Researcher: The site on this DUF4304 domain-containing protein from Pseudomonadota mixes hydrophobic side chains with charges of both signs. How does a nanobody cover the former while accommodating the latter?

The target is MTDEEIDRLLTLPKTVLNPRARGKIERGARKINYDLSSDAGRFSLYIRQNVRISFNFSCGLLYFGQAGAEKITLARYNGSDHPHANAIEESGRTIHGCHIHKATARYIAAGMKPESYAELTSRYTDLRGAIVALVDDCRITGLPSSLTETDTSHAQAQLELFDDSDN

The starting nanobody, numbered sequentially along its chain, is QVQLVESGGGLVQPGGSLRLSCAASRSISSSYDVGWYRQAPGKERESVASHEVLFGLLYADSVKGRFTISRDNAKNTVYLQMNSLKPEDTAVYYCTTVLVSTGERSWGQGTQVTVSS

The predicted pose of the binder on its target:
Amino acid sequence: MTDEEIDRLLTLPKTVLNPRARGKIERGARKINYDLSSDAGRFSLYIRQNVRISFNFSCGLLYFGQAGAEKITLARYNGSDHPHANAIEESGRTIHGCHIHKATARYIAAGMKPESYAELTSRYTDLRGAIVALVDDCRITGLPSSLTETDTSHAQAQLELFDDSDN
Amino acid sequence: QVQLVESGGGLVQPGGSLRLSCAASRSISSSYDVGWYRQAPGKERESVASHEVLFGLLYADSVKGRFTISRDNAKNTVYLQMNSLKPEDTAVYYCTTVLVSTGERSWGQGTQVTVSS
């Protein structure tokens, strides 16, 4: 798989099949998964967050190939609780903070996890921001609006102005 | 800034049911995660059930299939229906809300649930 093919798969339009998916708690983390369809086959969006450590979160894009027999993580948007070091580019340097993993041909060719390469990011500071960034980057449509709104309280607060006056 | 008042606790026999209510002082619809926690004597406060903007309905394994969280937006009230109660469900139950945009959490004062023969 080439970098050009990875970039095409990342930006290909994808539509949610199960918008009413339910979350669960498993091994100390909140988890939810969405199945995605596309012209290139099936994808999955996974979302997780540690129940105790709010900045220990991840959301990512999985690709299953045209036949659904493959499983590759193309991108992973991590919170700040998981330090990371790139094995090829800067041996020994640790990334601290929110970071985005992306699959690369060189890590695949090295026999490592495809998405091992990561870059520090300031594009988000929380899980909702990570979801918005991933959805925008990967052209995902059909998610519940509650996942993609970055300022739900602002819109809700305007609708409830009279309720706030009692405080 | 949300004030929360729980009610509906009490003494119940094993196998019984209770419905807890939590009245909120303002609208808590789509801007808030809502939930129930409990604390037994000598134990840490633990999540029991929640309805979260990002994750939907979540239940602790110990209560799945027996407890149901719900809300009535017209009454600004959150409920916990507790069925098939067991002695280990004995605890003070707390209602909580989190304003999703800020992480601001509010707690109620709690209501005692005692499951005993």
């Amino acid at each position: 798989m080439t970098d050009e093919e990875i970039d095409r798969l990342l930006t290909l339009p994808k539509t949610v099949l199960n918008p009413r998916a339910r979350g669960k708690i498993e091994r100390g983390a909140r988890k939810i998964n969405y199945d995605l369809s596309s012209d290139a086959g099936r994808f999955s969006l996974y979302i997780r967050q540690n129940v105790r450590i709010s900045f220990n979160f991840s959301c990512g894009l999985l690709y299953f190939g045209q036949a659904g027999a493959e499983k590759i993580t193309l991108a992973r948007y991590n919170g700040s609780d998981h330090p990371h070091a790139n094995a090829i580019e800067e041996s020994g340097r640790t990334i601290h903070g929110c970071h985005i993993h992306k699959a690369t041909a060189r890590y695949i060719a090295a026999g490592m996890k495809p998405e091992s390469y990561a870059e520090l990011t300031s594009r988000y500071t929380d899980l909702r921001g990570a979801i918005v960034a991933l959805v925008d980057d990967c052209r995902i449509t059909g998610l519940p609006s509650s996942l993609t709104e970055t300022d739900t309280s602002h819109a809700q607060a305007q609708l409830e102005l009279f309720d706030d006056s009692d405080n | 800034q949300v004030q929360l008042v729980e009610s509906g606790g009490g003494l119940v026999q094993p196998g019984g049911s209770l419905r807890l209510s939590c009245a909120a002082s303002r609208s808590i619809s789509s801007s808030y995660d809502v939930g129930w926690y409990r604390q037994a004597p000598g134990k840490e406060r633990e999540s029991v059930a929640s309805h979260e903007v990002l994750f939907g309905l979540l239940y602790a394994d110990s209560v799945k299939g027996r407890f149901t969280i719900s809300r009535d937006n017209a009454k600004n009230t959150v409920y916990l229906q507790m069925n098939s109660l067991k002695p280990e469900d004995t605890a003070v139950y707390y209602c909580t809300t989190v304003l999703v945009s800020t992480g601001e959490r509010s707690w109620g004062q709690g209501t005692q649930v005692t499951v005993s023969s």

Modeller: All structures and binding effects here are computed, not measured. Initially, CDR2 supplies the contacts. Its Phe55 lies against target Arg30, Lys31, Ile32, Ile47, Gln49 and Leu127, and hydrogen bonds to Gly23, backbone to backbone. Binder Glu52 forms a salt bridge with target Arg30, while binder Leu54 and Leu58 add packing.

Researcher: What does Val98Arg do in CDR3?

Modeller: It is expected to enhance affinity and becomes the running best. Valine has no steady contact, whereas arginine hydrogen bonds to target Gln49, despite lying near the positive target Arg30. The pose shifts, adding contacts with target Arg128, Ile131 and Ser54, so the benefit may extend beyond one bond.

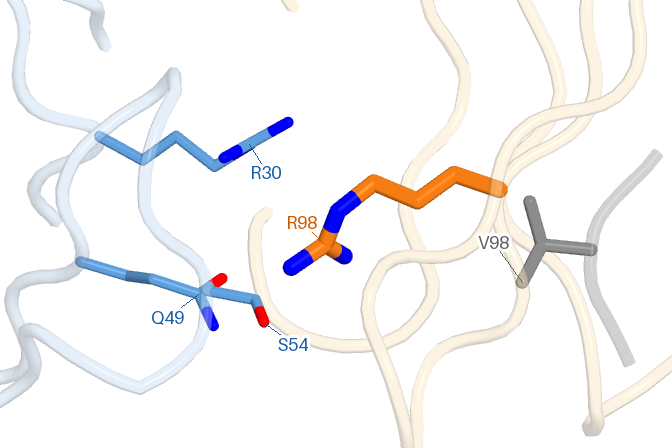
Val98Arg near target Arg30, Gln49 and Ser54, with the old side chain gray, the new one orange and target residues blue. Only one of the repeated predictions is pictured each time, with dashes for its possible hydrogen bonds; the description keeps to bonds found in a majority of the models.

Researcher: And Ser30Asn + Tyr59Phe on top of that?

Modeller: Predicted affinity rises again, and both edits carry forward. In CDR1, Asn30 keeps serine's backbone hydrogen bond to target Arg128 and adds contacts with Glu149, Thr150 and Asp151. The pose moves, and binder Ser29 also reaches Asp151. CDR2 position 59 has no steady contact with either ring here. Neither edit can be credited alone.

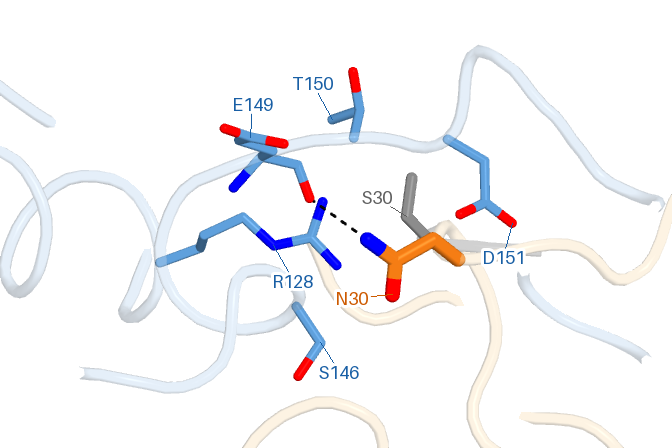
Ser30Asn near target Arg128 and Glu149 to Asp151, with the old binder laid onto the new pose.

Researcher: What about Leu58Phe in CDR2?

Modeller: This is expected to enhance affinity, so it joins the running best. Both side chains rest on target Gly23, Lys24 and Ile25. The broader, flat ring may cover that stretch of backbone and aliphatic carbon better.

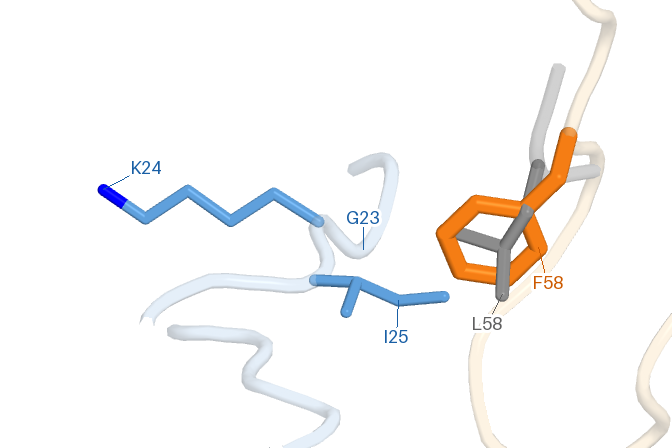
Leu58Phe beside target Gly23, Lys24 and Ile25.

Researcher: Suppose we take away a side chain with Asn30Gly.

Modeller: Expected affinity is about the same, and Asn30 stays. Glycine loses the contacts with target Ser146, Glu149 and Thr150 but retains the backbone bond to Arg128. The amide therefore seems dispensable.

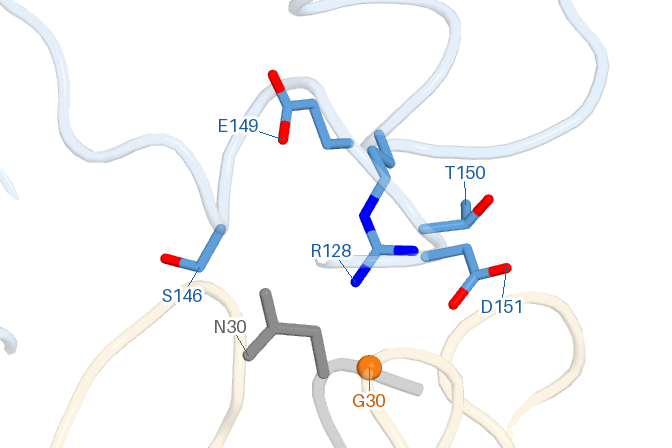
Asn30Gly near target Arg128, Ser146, Glu149 and Thr150.

Researcher: And restoring the hydroxyl with Phe59Tyr?

Modeller: Predicted binding hardly changes, so Phe59 remains. In the running best it touches target Asp163, while tyrosine finds no steady partner. That contact apparently contributes little.

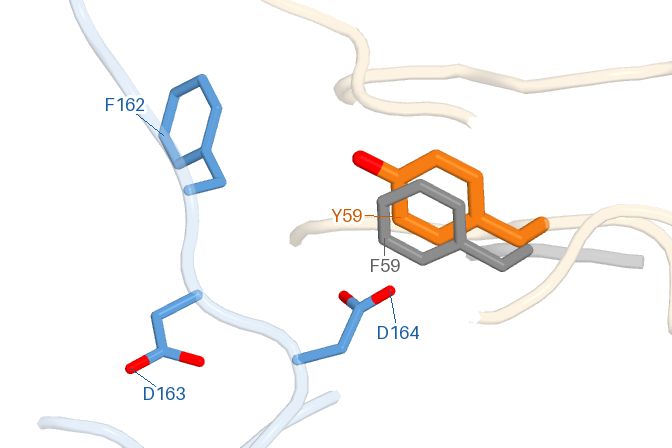
Phe59Tyr near target Phe162, Asp163 and Asp164.

Researcher: What if we combine Phe58Leu + Phe59Tyr?

Modeller: The pair is expected to reduce affinity and is set aside. Leu58 still meets target Gly23, Lys24 and Ile25. Tyr59 trades target Asp163 for Asn167, which the backbone of binder Phe67 also bonds to. Since Phe59Tyr alone is neutral, losing the ring at 58 is the likely cause.

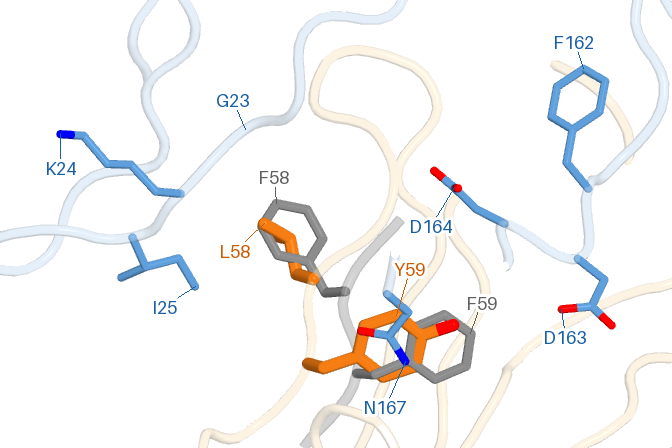
Phe58Leu + Phe59Tyr near target Gly23 to Ile25, Phe162 to Asp164, and Asn167.

Researcher: How does Phe55Ile + Ser101Gly fare?

Modeller: A large drop in affinity is predicted, and the variant has no reliable placement. The edits remove the ring lying against target Ile32, Ile47 and Leu127, and the CDR3 serine touching target Asp126. A shorter, branched isoleucine may fill the ring's space poorly, but this pair cannot separate the effects.

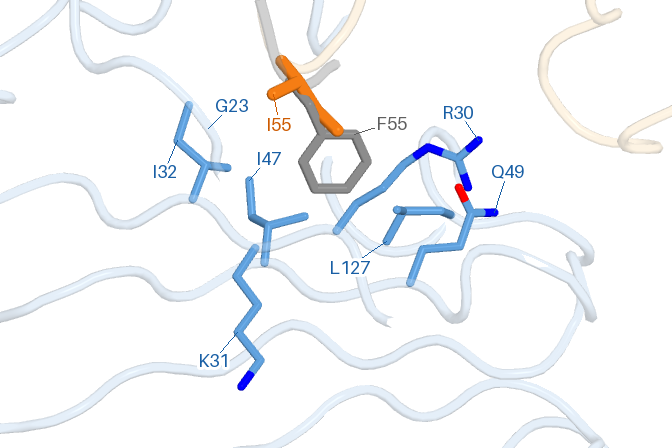
Phe55Ile laid onto the earlier pose, near target Arg30, Ile32, Ile47 and Leu127.

Researcher: Then Phe55Tyr alone, which keeps the ring?

Modeller: It too is expected to reduce affinity sharply, leaving no dependable pose. Phenylalanine's largely hydrophobic surroundings may offer a hydroxyl neither room nor a hydrogen-bonding partner. Phe55 stays.

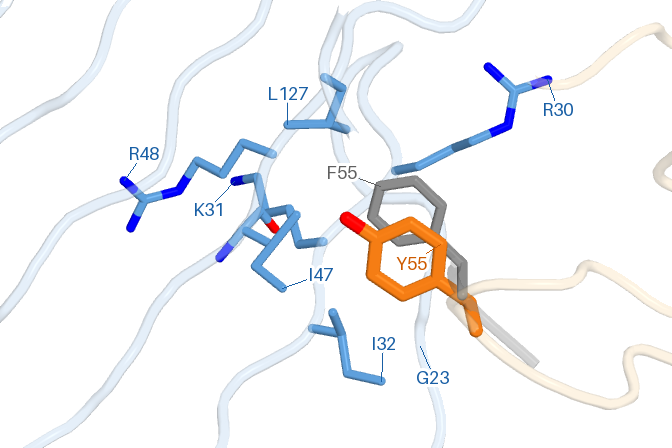
Phe55Tyr laid onto the earlier pose, near target Arg30, Ile32, Ile47 and Leu127.

Researcher: What happens with Glu52Asn in CDR2?

Modeller: Predicted affinity falls steeply, and the binder cannot be placed with confidence. Glutamate lies against target Arg30 and pairs with its charge. Asparagine is shorter and neutral, so the lost salt bridge is a plausible explanation, especially with binder Arg98 and Arg105 adding positive charge nearby.

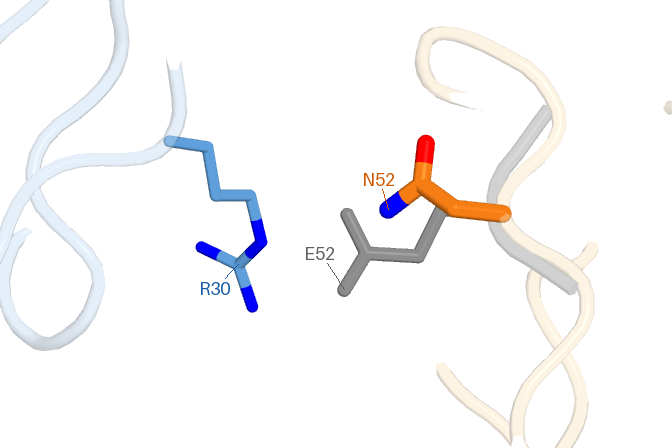
Glu52Asn laid onto the earlier pose, beside target Arg30.

Researcher: And His51Gly + Ser101Lys?

Modeller: Together they leave expected affinity essentially level, and neither is kept. Where serine simply touches target Asp126, Lys101 adds a salt bridge to it and a hydrogen bond to Thr125. In CDR2, His51 has no steady contact and glycine only grazes target Phe162. The binder also gains contacts with target Asn167. These additions bring no net benefit, though the edits could offset each other.

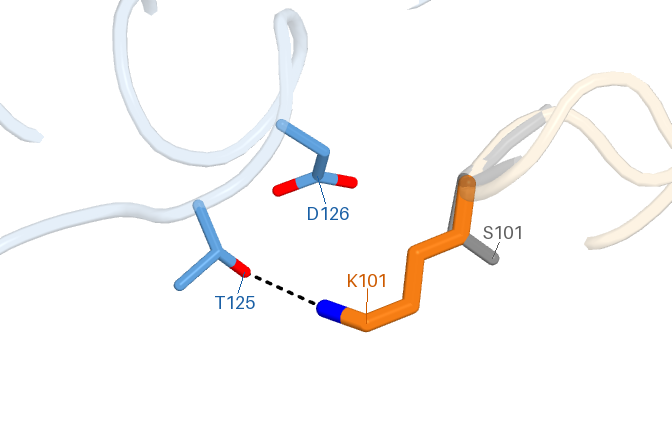
Ser101Lys beside target Thr125 and Asp126.

Researcher: What does Arg105Trp do in CDR3?

Modeller: No real change in affinity is predicted, so Arg105 stays. The edit removes a positive charge near target Arg30, but tryptophan finds no steady contact, and binder Arg98 loses its bond to target Gln49. Relief and loss may cancel.

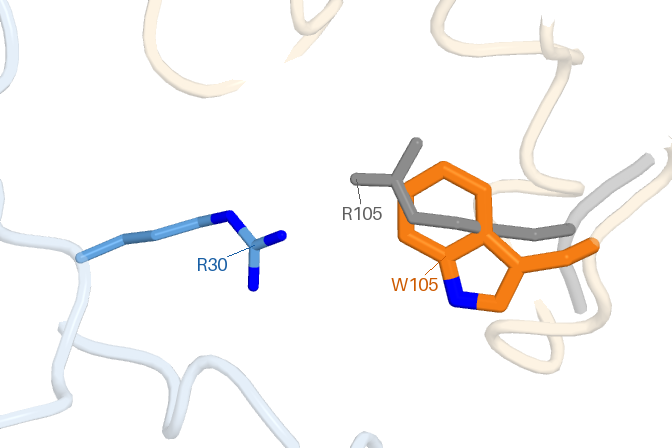
Arg105Trp near target Arg30.

Researcher: How about Leu57Pro in CDR2?

Modeller: Proline is expected to enhance affinity, making this variant the running best. Leucine lies against target Phe162 and Asp163. Proline keeps Phe162, picks up Arg22 and makes a backbone hydrogen bond to Asn167. Binder Lys64 reaches target Asp164, while binder Val53 loses its bond to target Ser146. Proline restricts the backbone and may hold the loop in a suitable shape.

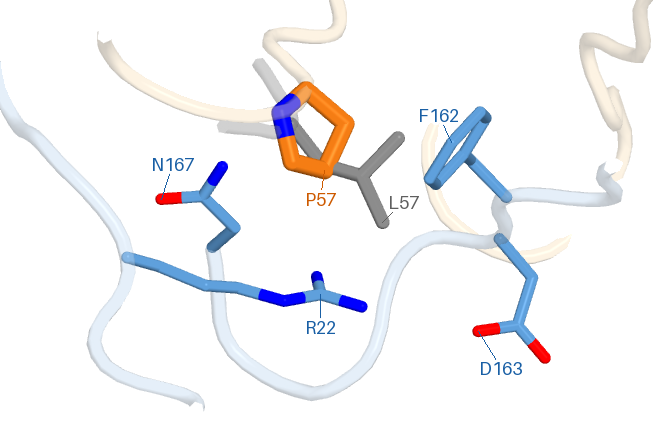
Leu57Pro near target Arg22, Phe162, Asp163 and Asn167.

Researcher: And another proline nearby, Phe59Pro?

Modeller: That is expected to reduce affinity, so Phe59 is retained. Its ring now rests on target Asp163 and Asp164, and proline holds neither. Since tyrosine also loses contact here without a penalty, proline's backbone constraint may matter more than the missing packing.

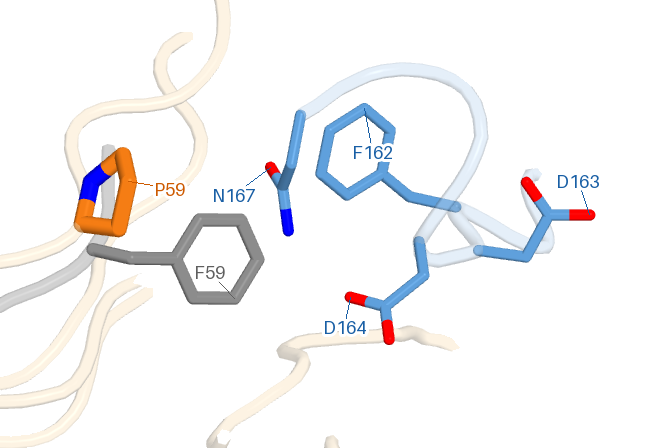
Phe59Pro near target Phe162 to Asp164 and Asn167.

Researcher: What comes of Leu54Met + Phe58Glu?

Modeller: Much weaker binding is predicted, with no trustworthy pose. Binder Leu54 nestles against target Leu127, Ile131 and Leu147, and Phe58 covers target Gly23 to Ile25. Methionine is more flexible than leucine, and glutamate puts a charge where a nonpolar ring sits. Either or both could be responsible.

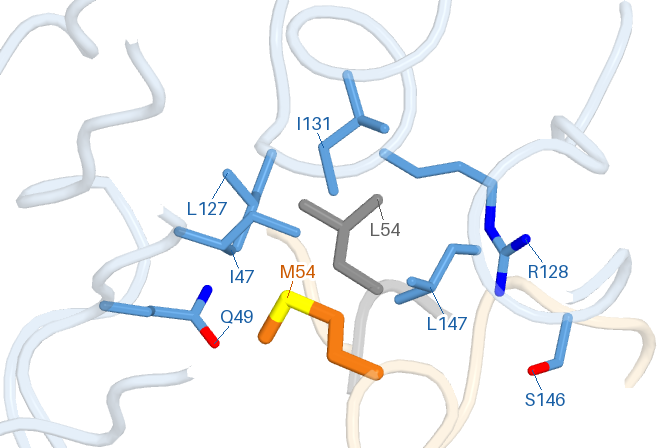
Leu54Met near target Leu127, Ile131 and Leu147.

Researcher: And Phe55Gly?

Modeller: It is expected to reduce affinity greatly, and no convincing complex emerges. Glycine could in principle keep the backbone bond to target Gly23, but it offers no side chain to Ile32, Ile47 or Leu127. The ring's packing appears central.

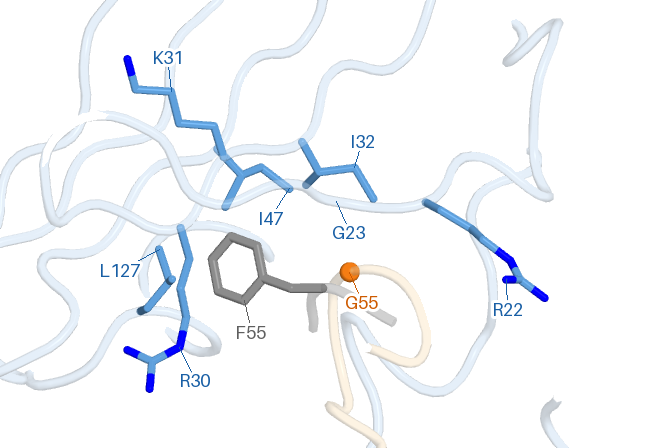
Phe55Gly laid onto the earlier pose, near target Gly23, Ile32, Ile47 and Leu127.

Researcher: What about Ser31Gly + Leu54Tyr?

Modeller: Predicted affinity drops a long way, and the running best stands. In CDR1, Ser31 only brushes target Arg128 and Thr150, and glycine loses that. Tyr54 keeps leucine's partners and adds target Arg128, but binder Asn30 loses its contacts with Arg128, Ser146 and Glu149. The bulkier ring may displace CDR1, or glycine may loosen it; the pair leaves this open.

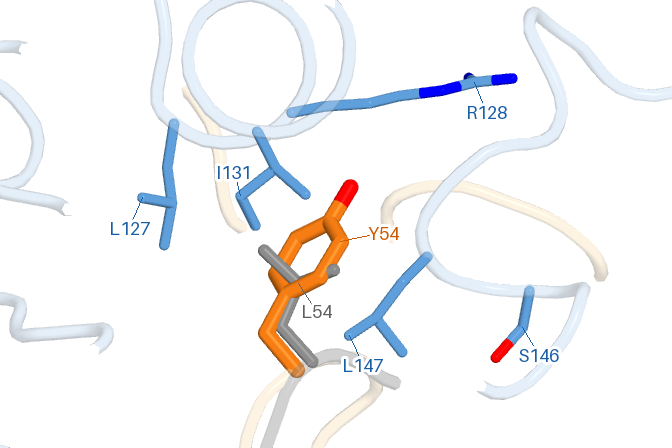
Leu54Tyr near target Leu127, Arg128, Ile131, Ser146 and Leu147.

Researcher: Which design is best overall?

Modeller: The one carrying Ser30Asn + Leu57Pro + Leu58Phe + Tyr59Phe + Val98Arg. It is predicted to bind far better than the start, with a confidently modelled interface that includes framework backbone bonds to target Glu160 and Phe162.

Its sequence is QVQLVESGGGLVQPGGSLRLSCAASRSISNSYDVGWYRQAPGKERESVASHEVLFGPFFADSVKGRFTISRDNAKNTVYLQMNSLKPEDTAVYYCTTRLVSTGERSWGQGTQVTVSS

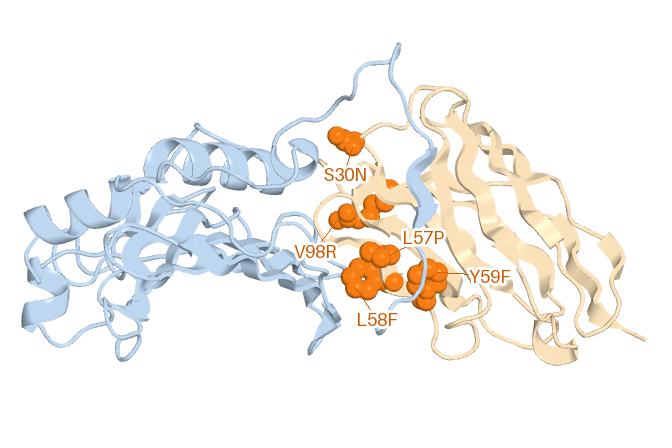
The whole final complex, with the target pale blue, the binder pale orange and side chains that differ from the start as orange spheres.

Researcher: So what does this target want from a binder?

Modeller: The predictions favor an interface built around CDR2: Phe55 against target Ile32, Ile47 and Leu127, acidic Glu52 paired with target Arg30, a ring at 58 over target Gly23 to Ile25, and proline at 57. They also favor Arg98 reaching target Gln49. Leucine is the safest choice at binder position 54, though its replacements come only in pairs. Binder positions 30 and 105 appear more tolerant, and 59 accepts phenylalanine or tyrosine.

They argue against shrinking or hydroxylating Phe55, replacing Glu52 with a neutral amide, or putting proline at 59. Extra contacts alone do not guarantee better predicted binding.